# Fitting a nanobody to tRNA pseudouridine synthase C

A surface that mixes small residues, aromatic rings and charges of both signs poses a double problem: a binder must cover the nonpolar parts while giving nearby polar groups suitable partners. This site on Marinobacter tRNA pseudouridine synthase C, formed from helices and neighbouring strand and loop residues, was such a surface. All structures and binding effects described here were computed, not measured.

The target sequence, possibly a single domain, was: MATHAMTLRIAVPMPQETLPLIYRDDHMVVVDKPANLLVHPSEIDRRETRSAMMILRDQLGQWVWPAHRLDRPTSGLLVFALDRDCARELAMAFQEHRVRKEYLAIVRGHPPLGGIIRHALTVKDDMGSRRNTDAEPQPALTLYHRLAHATADWAADKRYSTSRYALVRCRPATGRRHQLRRHLKHISHPIIGDSSYGKGPHNRAFAEAFGESRLYLHASDLWLNHPVTGAPIALSAPPPDAFLRVAGAFGWGESAMIRHGQAHVTKE

The starting nanobody was: QVQLQESGGGLVQPGGSLRLSCAASGTIRDSDILGWYRQAPGKERELVASIIRKDFTVYAESVEGRFTISRDNVKNTLYLQMNSLKPEDTAMYYCRDFDHGSWGQGTQVTVSS

Computed backbone of the complex, before any changes:
Amino acid sequence: MATHAMTLRIAVPMPQETLPLIYRDDHMVVVDKPANLLVHPSEIDRRETRSAMMILRDQLGQWVWPAHRLDRPTSGLLVFALDRDCARELAMAFQEHRVRKEYLAIVRGHPPLGGIIRHALTVKDDMGSRRNTDAEPQPALTLYHRLAHATADWAADKRYSTSRYALVRCRPATGRRHQLRRHLKHISHPIIGDSSYGKGPHNRAFAEAFGESRLYLHASDLWLNHPVTGAPIALSAPPPDAFLRVAGAFGWGESAMIRHGQAHVTKE
Amino acid sequence: QVQLQESGGGLVQPGGSLRLSCAASGTIRDSDILGWYRQAPGKERELVASIIRKDFTVYAESVEGRFTISRDNVKNTLYLQMNSLKPEDTAMYYCRDFDHGSWGQGTQVTVSS
Repeated sequence: MATHAMTLRIAVPMPQETLPLIYRDDHMVVVDKPANLLVHPSEIDRRETRSAMMILRDQLGQWVWPAHRLDRPTSGLLVFALDRDCARELAMAFQEHRVRKEYLAIVRGHPPLGGIIRHALTVKDDMGSRRNTDAEPQPALTLYHRLAHATADWAADKRYSTSRYALVRCRPATGRRHQLRRHLKHISHPIIGDSSYGKGPHNRAFAEAFGESRLYLHASDLWLNHPVTGAPIALSAPPPDAFLRVAGAFGWGESAMIRHGQAHVTKE
Repeated sequence: QVQLQESGGGLVQPGGSLRLSCAASGTIRDSDILGWYRQAPGKERELVASIIRKDFTVYAESVEGRFTISRDNVKNTLYLQMNSLKPEDTAMYYCRDFDHGSWGQGTQVTVSS
């Protein structure tokens, strides 16, 4: 066991941005990624200098490897490895669908109580080209369950005097780009706050009512085997404040968003 | 920090009206989500109505068209106008500021002949 001396700081430095840690050991870290933050720099988003990977690297004082990705506007659980062997094992686990993931979403309308969305998705080219980059659609599968619904007494769409919304829990069985956002649009229940696949009038009504613009998609739960020990790990990220405020206004209750037996917050 | 106190409850005949008030001890921000809840004996507390700012309201299906929620941010007061009261509206009524997690002590509404 090695002990190194604590460095006494004479002046308080400007605090660095940090990410909430949900889980940490010698091999992996899981964070609660805020909305509107990239996972890592990419060729397409080179202008963005701020990413979860860079923040966490600086926070931990060591290199980190993201094991998977979340869309920039999506919040919730994001897994990082702390060494290359664990990074490879975690990446394979995600690629081979050995990680179970669940998301909370707030959608327009009242979807069925539960369902299966089996709908192949085209590969999208971020360059915006009309070339045949949209060749064969790739298989994609999403399971969902409606947890709650509400009718708001406001007219977001000119055709109606009220507006319908729902809270859904989603389990993507595949990992295609924008899969939940595209699948929920496909069944005519787009996610609120989605600038690409959503409904502008409803997005504006939510932003006006609640004072915040965001995609209402949150990676809430994760089940995986530890990359070194193989032990099963179950993790949860708390609902963001934005979700809790909507639940309060719609009378959904906080318990609608928490899986039974998994309500715990880890902050160290 | 913000304390809430309900008033205006009482005994009323079916078809009657009551107006509940909820006074706050501090400033209610325009962005705060305010609501009325009720709890009948043996039942869980349920949302009756909520309001954000002055224009964004939500009503429980059972009270829609009969109850009206409103707020006065100058007086730091939330209101619930209850018309066409029915025996099933009998409950203890509570106000809440969701952003501060505050509850009032409640005011009893009893609808019986």

Residues are numbered sequentially along each chain, not by an antibody scheme. A script chose the substitutions, and each step was made on and compared with the incumbent, the best design up to then.

## The Asp153 loop and the Gly248 helix

Step 1 was Thr57Ala + Tyr59Pro, both in the binder's CDR2. Thr57 had hydrogen-bonded to target Asp153, including backbone to backbone, and Tyr59 had rested against the same residue. Predicted binding was far weaker, and the starting design stayed. The variant could not be placed reliably. Alanine lacks a hydroxyl and proline a backbone NH, so either might have disrupted pairing with this loop.

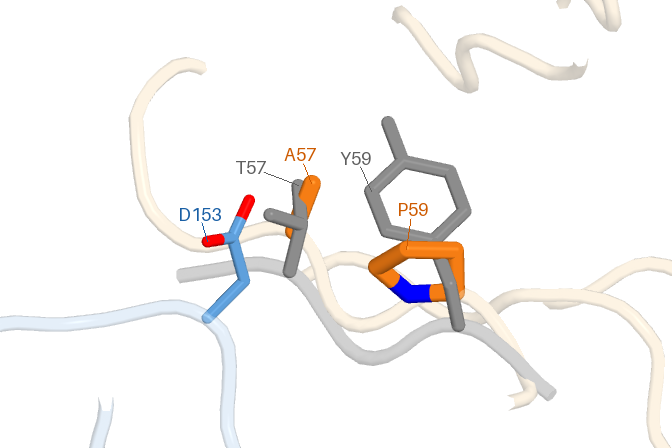
Thr57Ala + Tyr59Pro is overlaid on the earlier pose near target Asp153, with old side chains gray, new ones orange and target residues blue. In every panel, a dashed line is a polar contact in that particular model; some don't hold up in repeat predictions, and the text doesn't count them.

In step 2, Phe98Leu replaced a CDR3 ring that lay against target Gly248. Computed binding hardly moved, and the substitution was not kept. Leucine touched the same glycine, suggesting that this contact did not require a ring.

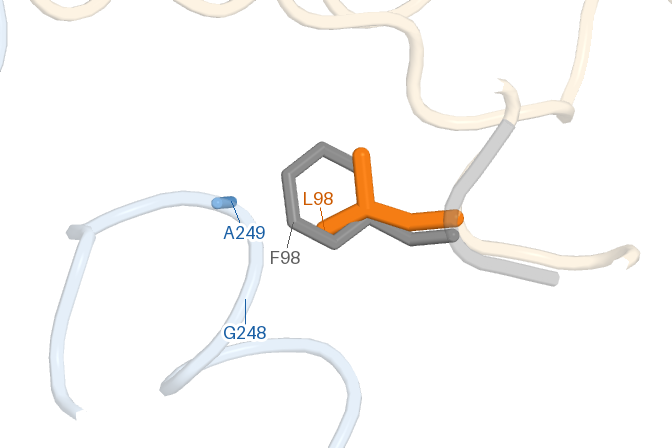
Phe98Leu is shown beside target Gly248 and Ala249.

Step 3, Tyr59Thr, changed the residue leaning on target Asp153. The predicted effect was positive, and this design became the incumbent. Thr59 hydrogen-bonded to Asp153 through both backbone and side chain. A short hydroxyl-bearing residue probably suited the aspartate better than a bulky ring had.

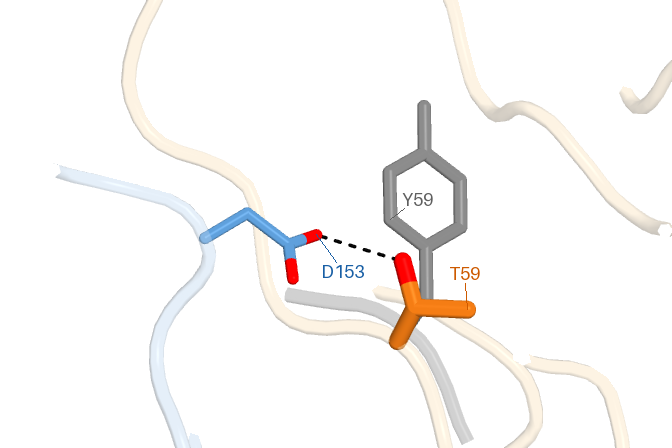
Tyr59Thr is shown with target Asp153.

## The patch around Ala209, Phe210 and Ala249

Step 4 introduced Ile52Phe in CDR2, where isoleucine had nestled against target Ala209 and Phe210. Computed binding went down sharply, so Ile52 stayed. No dependable binding arrangement emerged. The larger, rigid ring may not have fitted the space that a branched chain had filled.

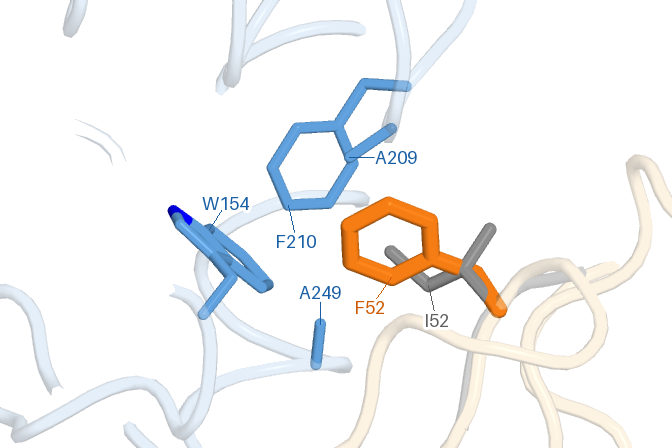
Ile52Phe is overlaid on the earlier pose among target Trp154, Ala209, Phe210 and Ala249.

Step 5 combined Ser50Met + Phe56His in CDR2. Ser50 had touched target Ala249 and hydrogen-bonded to its backbone, while Phe56 had lain against target Trp154, Glu208 and Ala209. The pair was expected to hurt badly and was dropped. Its position on the target was uncertain. Methionine removed a hydroxyl and added bulk, and histidine made the ring more polar, so either could have been responsible.

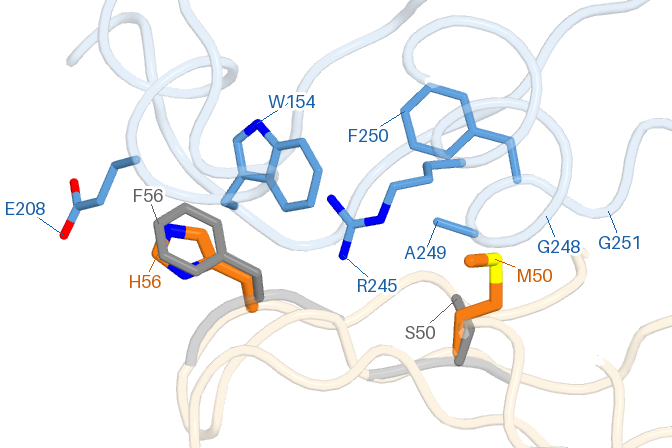
Ser50Met + Phe56His is overlaid on the earlier pose with target Trp154, Glu208, Arg245 and Gly248 through Gly251.

In step 6, Ile33Val + Phe98Tyr altered a CDR1 residue touching target Phe210, Arg245 and Ala249, along with the ring over Gly248. Predicted binding was weaker, and the incumbent held. Val33 reached only Ala249. Tyr98 hydrogen-bonded to the backbone of target Leu244 and contacted Leu244, Arg245 and Gly248, while binder Tyr37 gained a hydrogen bond to the Gly248 backbone. Lost packing at position 33 plausibly outweighed these additions, although neither substitution was tested alone.

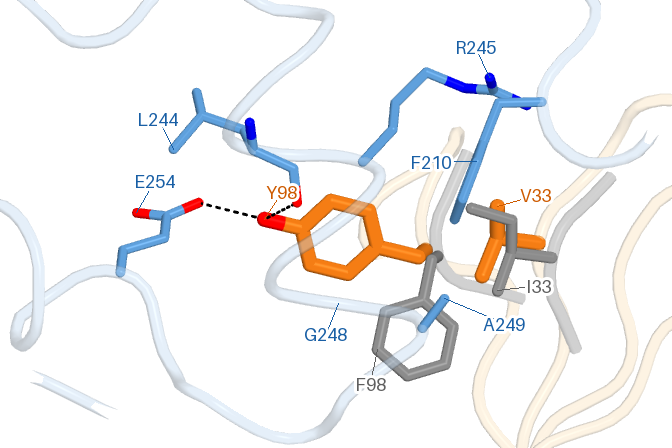
Ile33Val + Phe98Tyr is shown with target Phe210, Leu244, Arg245, Gly248, Ala249 and Glu254.

Step 7 was Arg53Lys + Phe56Leu. In CDR2, Arg53 had hydrogen-bonded to the backbone of target Glu208, and Phe56 had spanned Trp154, Glu208 and Ala209. This variant was predicted to bind much more weakly and was discarded. Lys53 preserved the hydrogen bond, whereas Leu56 retained Trp154 and Ala209 but lost Glu208. The missing ring surface was therefore the likelier cause.

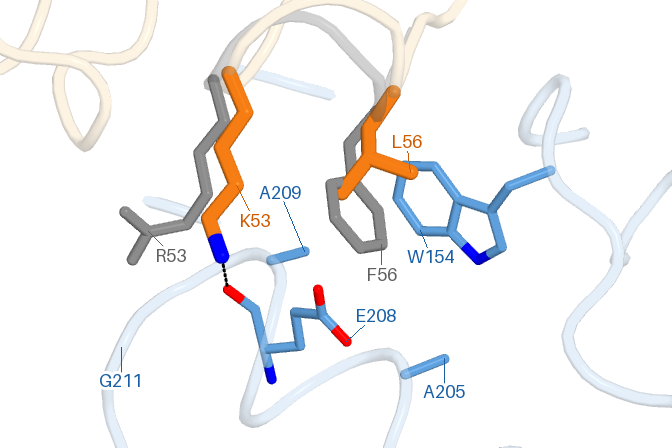
Arg53Lys + Phe56Leu is shown with target Trp154, Ala205, Glu208, Ala209 and Gly211.

## The helix from Arg245 to Ala249

Step 8, Ser50Asn + Asp99Asn, replaced the serine bonded to target Ala249 and a CDR3 aspartate that had formed a salt bridge with target Arg245. The predicted effect was roughly neutral, and neither substitution was carried forward. Asn50 hydrogen-bonded to the backbones of Gly248 and Ala249, but Asn99 found no lasting partner. Binder Ser31 also lost its backbone hydrogen bond to Arg245, Ile33 its contact with target Phe210, and framework Leu47 its contact with target Gly251. Gains and losses may have cancelled.

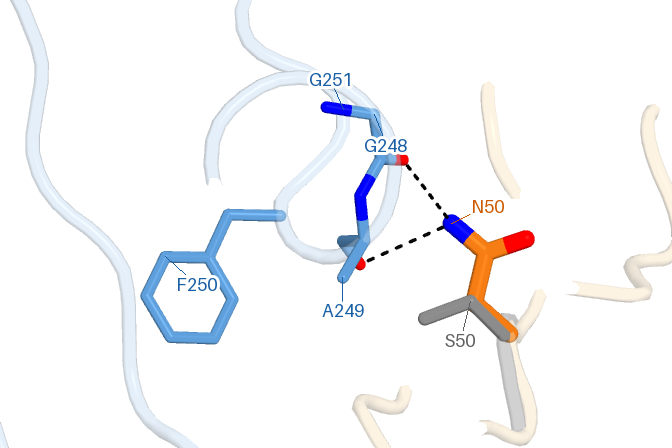
Ser50Asn is shown with target Gly248, Ala249, Phe250 and Gly251.

Step 9 paired Ser50Ala + Phe98Leu, changing residues that had met target Ala249 and Gly248, respectively. Computed binding fell steeply, leaving the incumbent in place. The modelling gave no trustworthy complex. Because Phe98Leu alone had been neutral in an earlier background, suspicion fell on Ala50, which, like methionine and unlike asparagine, offered no side-chain hydrogen bond donor.

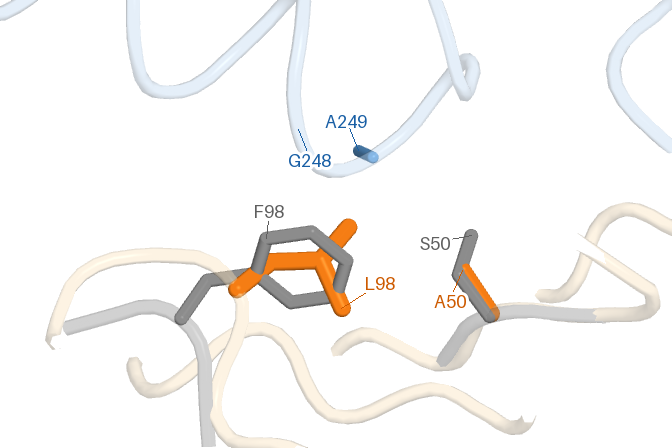
Ser50Ala + Phe98Leu is overlaid on the earlier pose beside target Gly248 and Ala249.

## The Glu208 and Arg245 flanks

In step 10, Phe56Val alone replaced the ring lying across target Trp154, Glu208 and Ala209. Predicted binding was much weaker, and Phe56 was retained. No convincing docked structure was obtained. Valine was probably too short to cover this surface, and the result showed that a change at position 56 could by itself cause a large predicted loss.

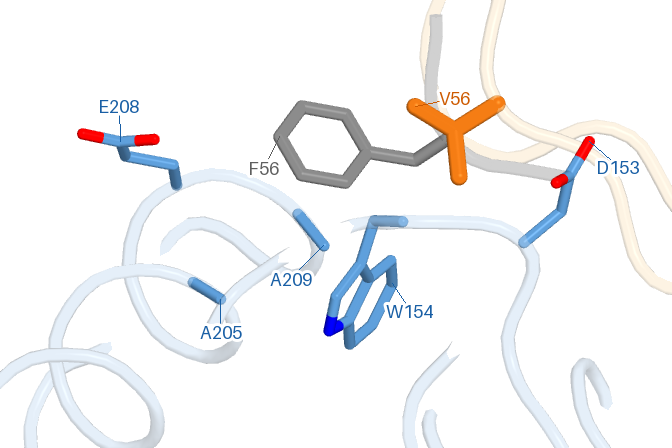
Phe56Val is shown with target Asp153, Trp154, Ala205, Glu208 and Ala209.

Step 11 brought together Arg53Lys + Phe98Tyr, at the residues bonded to the target's Glu208 backbone and resting on its Gly248. The design was predicted to bind more tightly and became the incumbent. Lys53 kept the hydrogen bond, while Tyr98 again bonded to the Leu244 backbone and lay against Leu244, Arg245 and Gly248. Tyrosine's added contacts offered a plausible explanation, but lysine's share could not be separated. The result also strengthened the case against Val33 and Leu56 in steps 6 and 7.

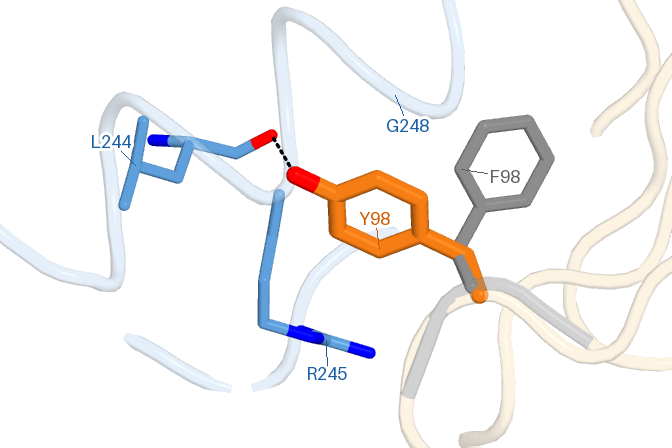
Phe98Tyr is shown with target Leu244, Arg245 and Gly248.

Step 12 was Ser31Tyr + Phe56Ile. The backbone of CDR1 Ser31 had hydrogen-bonded to target Arg245, and Phe56 had covered Trp154, Glu208 and Ala209. The predicted effect was strongly negative, and the pair was set aside. How the variant would sit remained unresolved. Losing the ring at position 56 could have sufficed, leaving the effect of Tyr31 unknown.

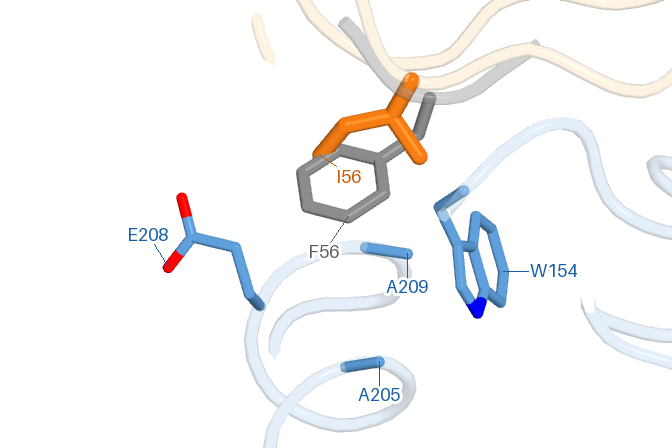
Phe56Ile is shown with target Trp154, Ala205, Glu208 and Ala209.

## The rim of the interface

Step 13, His100Arg, changed a CDR3 residue with no persistent target contact. Computed binding stayed about level, so His100 remained. Arginine found no partner either, probably because this position lay outside the contact surface.

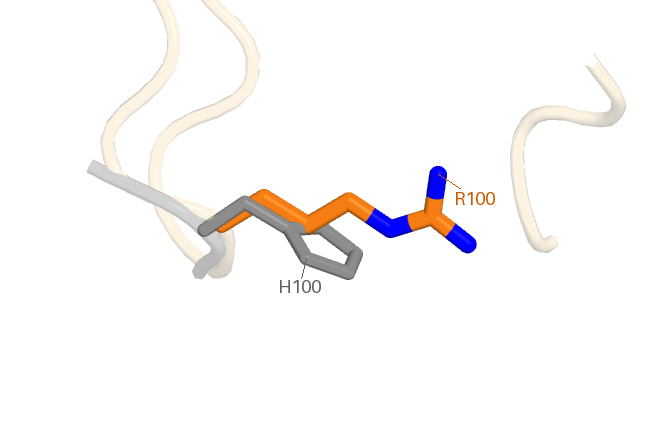
His100Arg is shown with no target residue near enough to draw.

Step 14 combined Asp55Arg + Gly101Asp, in CDR2 and CDR3, where neither old residue had steadily touched the target. Computed binding went up, and both substitutions entered the incumbent. Arg55 formed a salt bridge with target Glu208, while Asp101 made no stable contact. Binder Thr57 lost a packing contact with target Asp153 but kept its hydrogen bonds. Reversing a negative charge near the glutamate likely helped, though the pair was never separated.

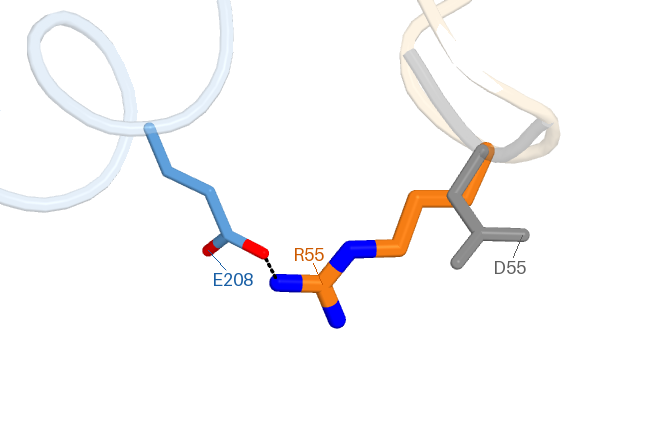
Asp55Arg is shown with target Glu208.

## The whole interface

The design from step 14 was the best overall, carrying Arg53Lys + Asp55Arg + Tyr59Thr + Phe98Tyr + Gly101Asp. Its interface was modelled with confidence, and its predicted binding was far stronger than the starting nanobody's.

Its sequence was: QVQLQESGGGLVQPGGSLRLSCAASGTIRDSDILGWYRQAPGKERELVASIIKKRFTVTAESVEGRFTISRDNVKNTLYLQMNSLKPEDTAMYYCRDYDHDSWGQGTQVTVSS

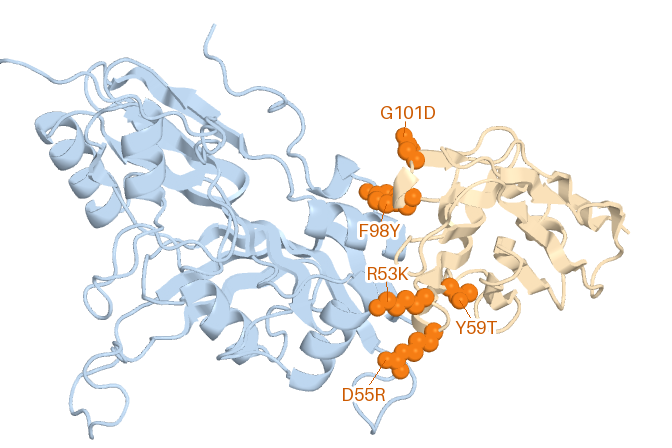
The whole final complex is shown with the target pale blue, the binder pale orange and side chains that differ from the start as orange spheres.

The predictions favored a nonpolar centre: binder Phe56 across target Trp154, Glu208 and Ala209, with Ile52 and Ile33 against Phe210 and the neighbouring alanines. Binder Leu47 and Val58 covered target Phe250 but were never varied. Around that centre, they favored short hydroxyl side chains at binder positions 57 and 59 for target Asp153, and a small hydrogen bond donor at 50 for the Ala249 backbone.

On the evidence of paired substitutions, they also favored Tyr98 reaching the target's Leu244 backbone and a positive residue at binder position 55 facing Glu208. Binder Lys53 or Arg53 could bond to the Glu208 backbone, and Asp99 complemented target Arg245, although that salt bridge was not shown to be essential. The predictions argued against replacing Phe56 with a smaller residue or Ile52 with a bulky ring and, less directly, against shortening Ile33, making position 50 nonpolar or combining Ala57 with Pro59.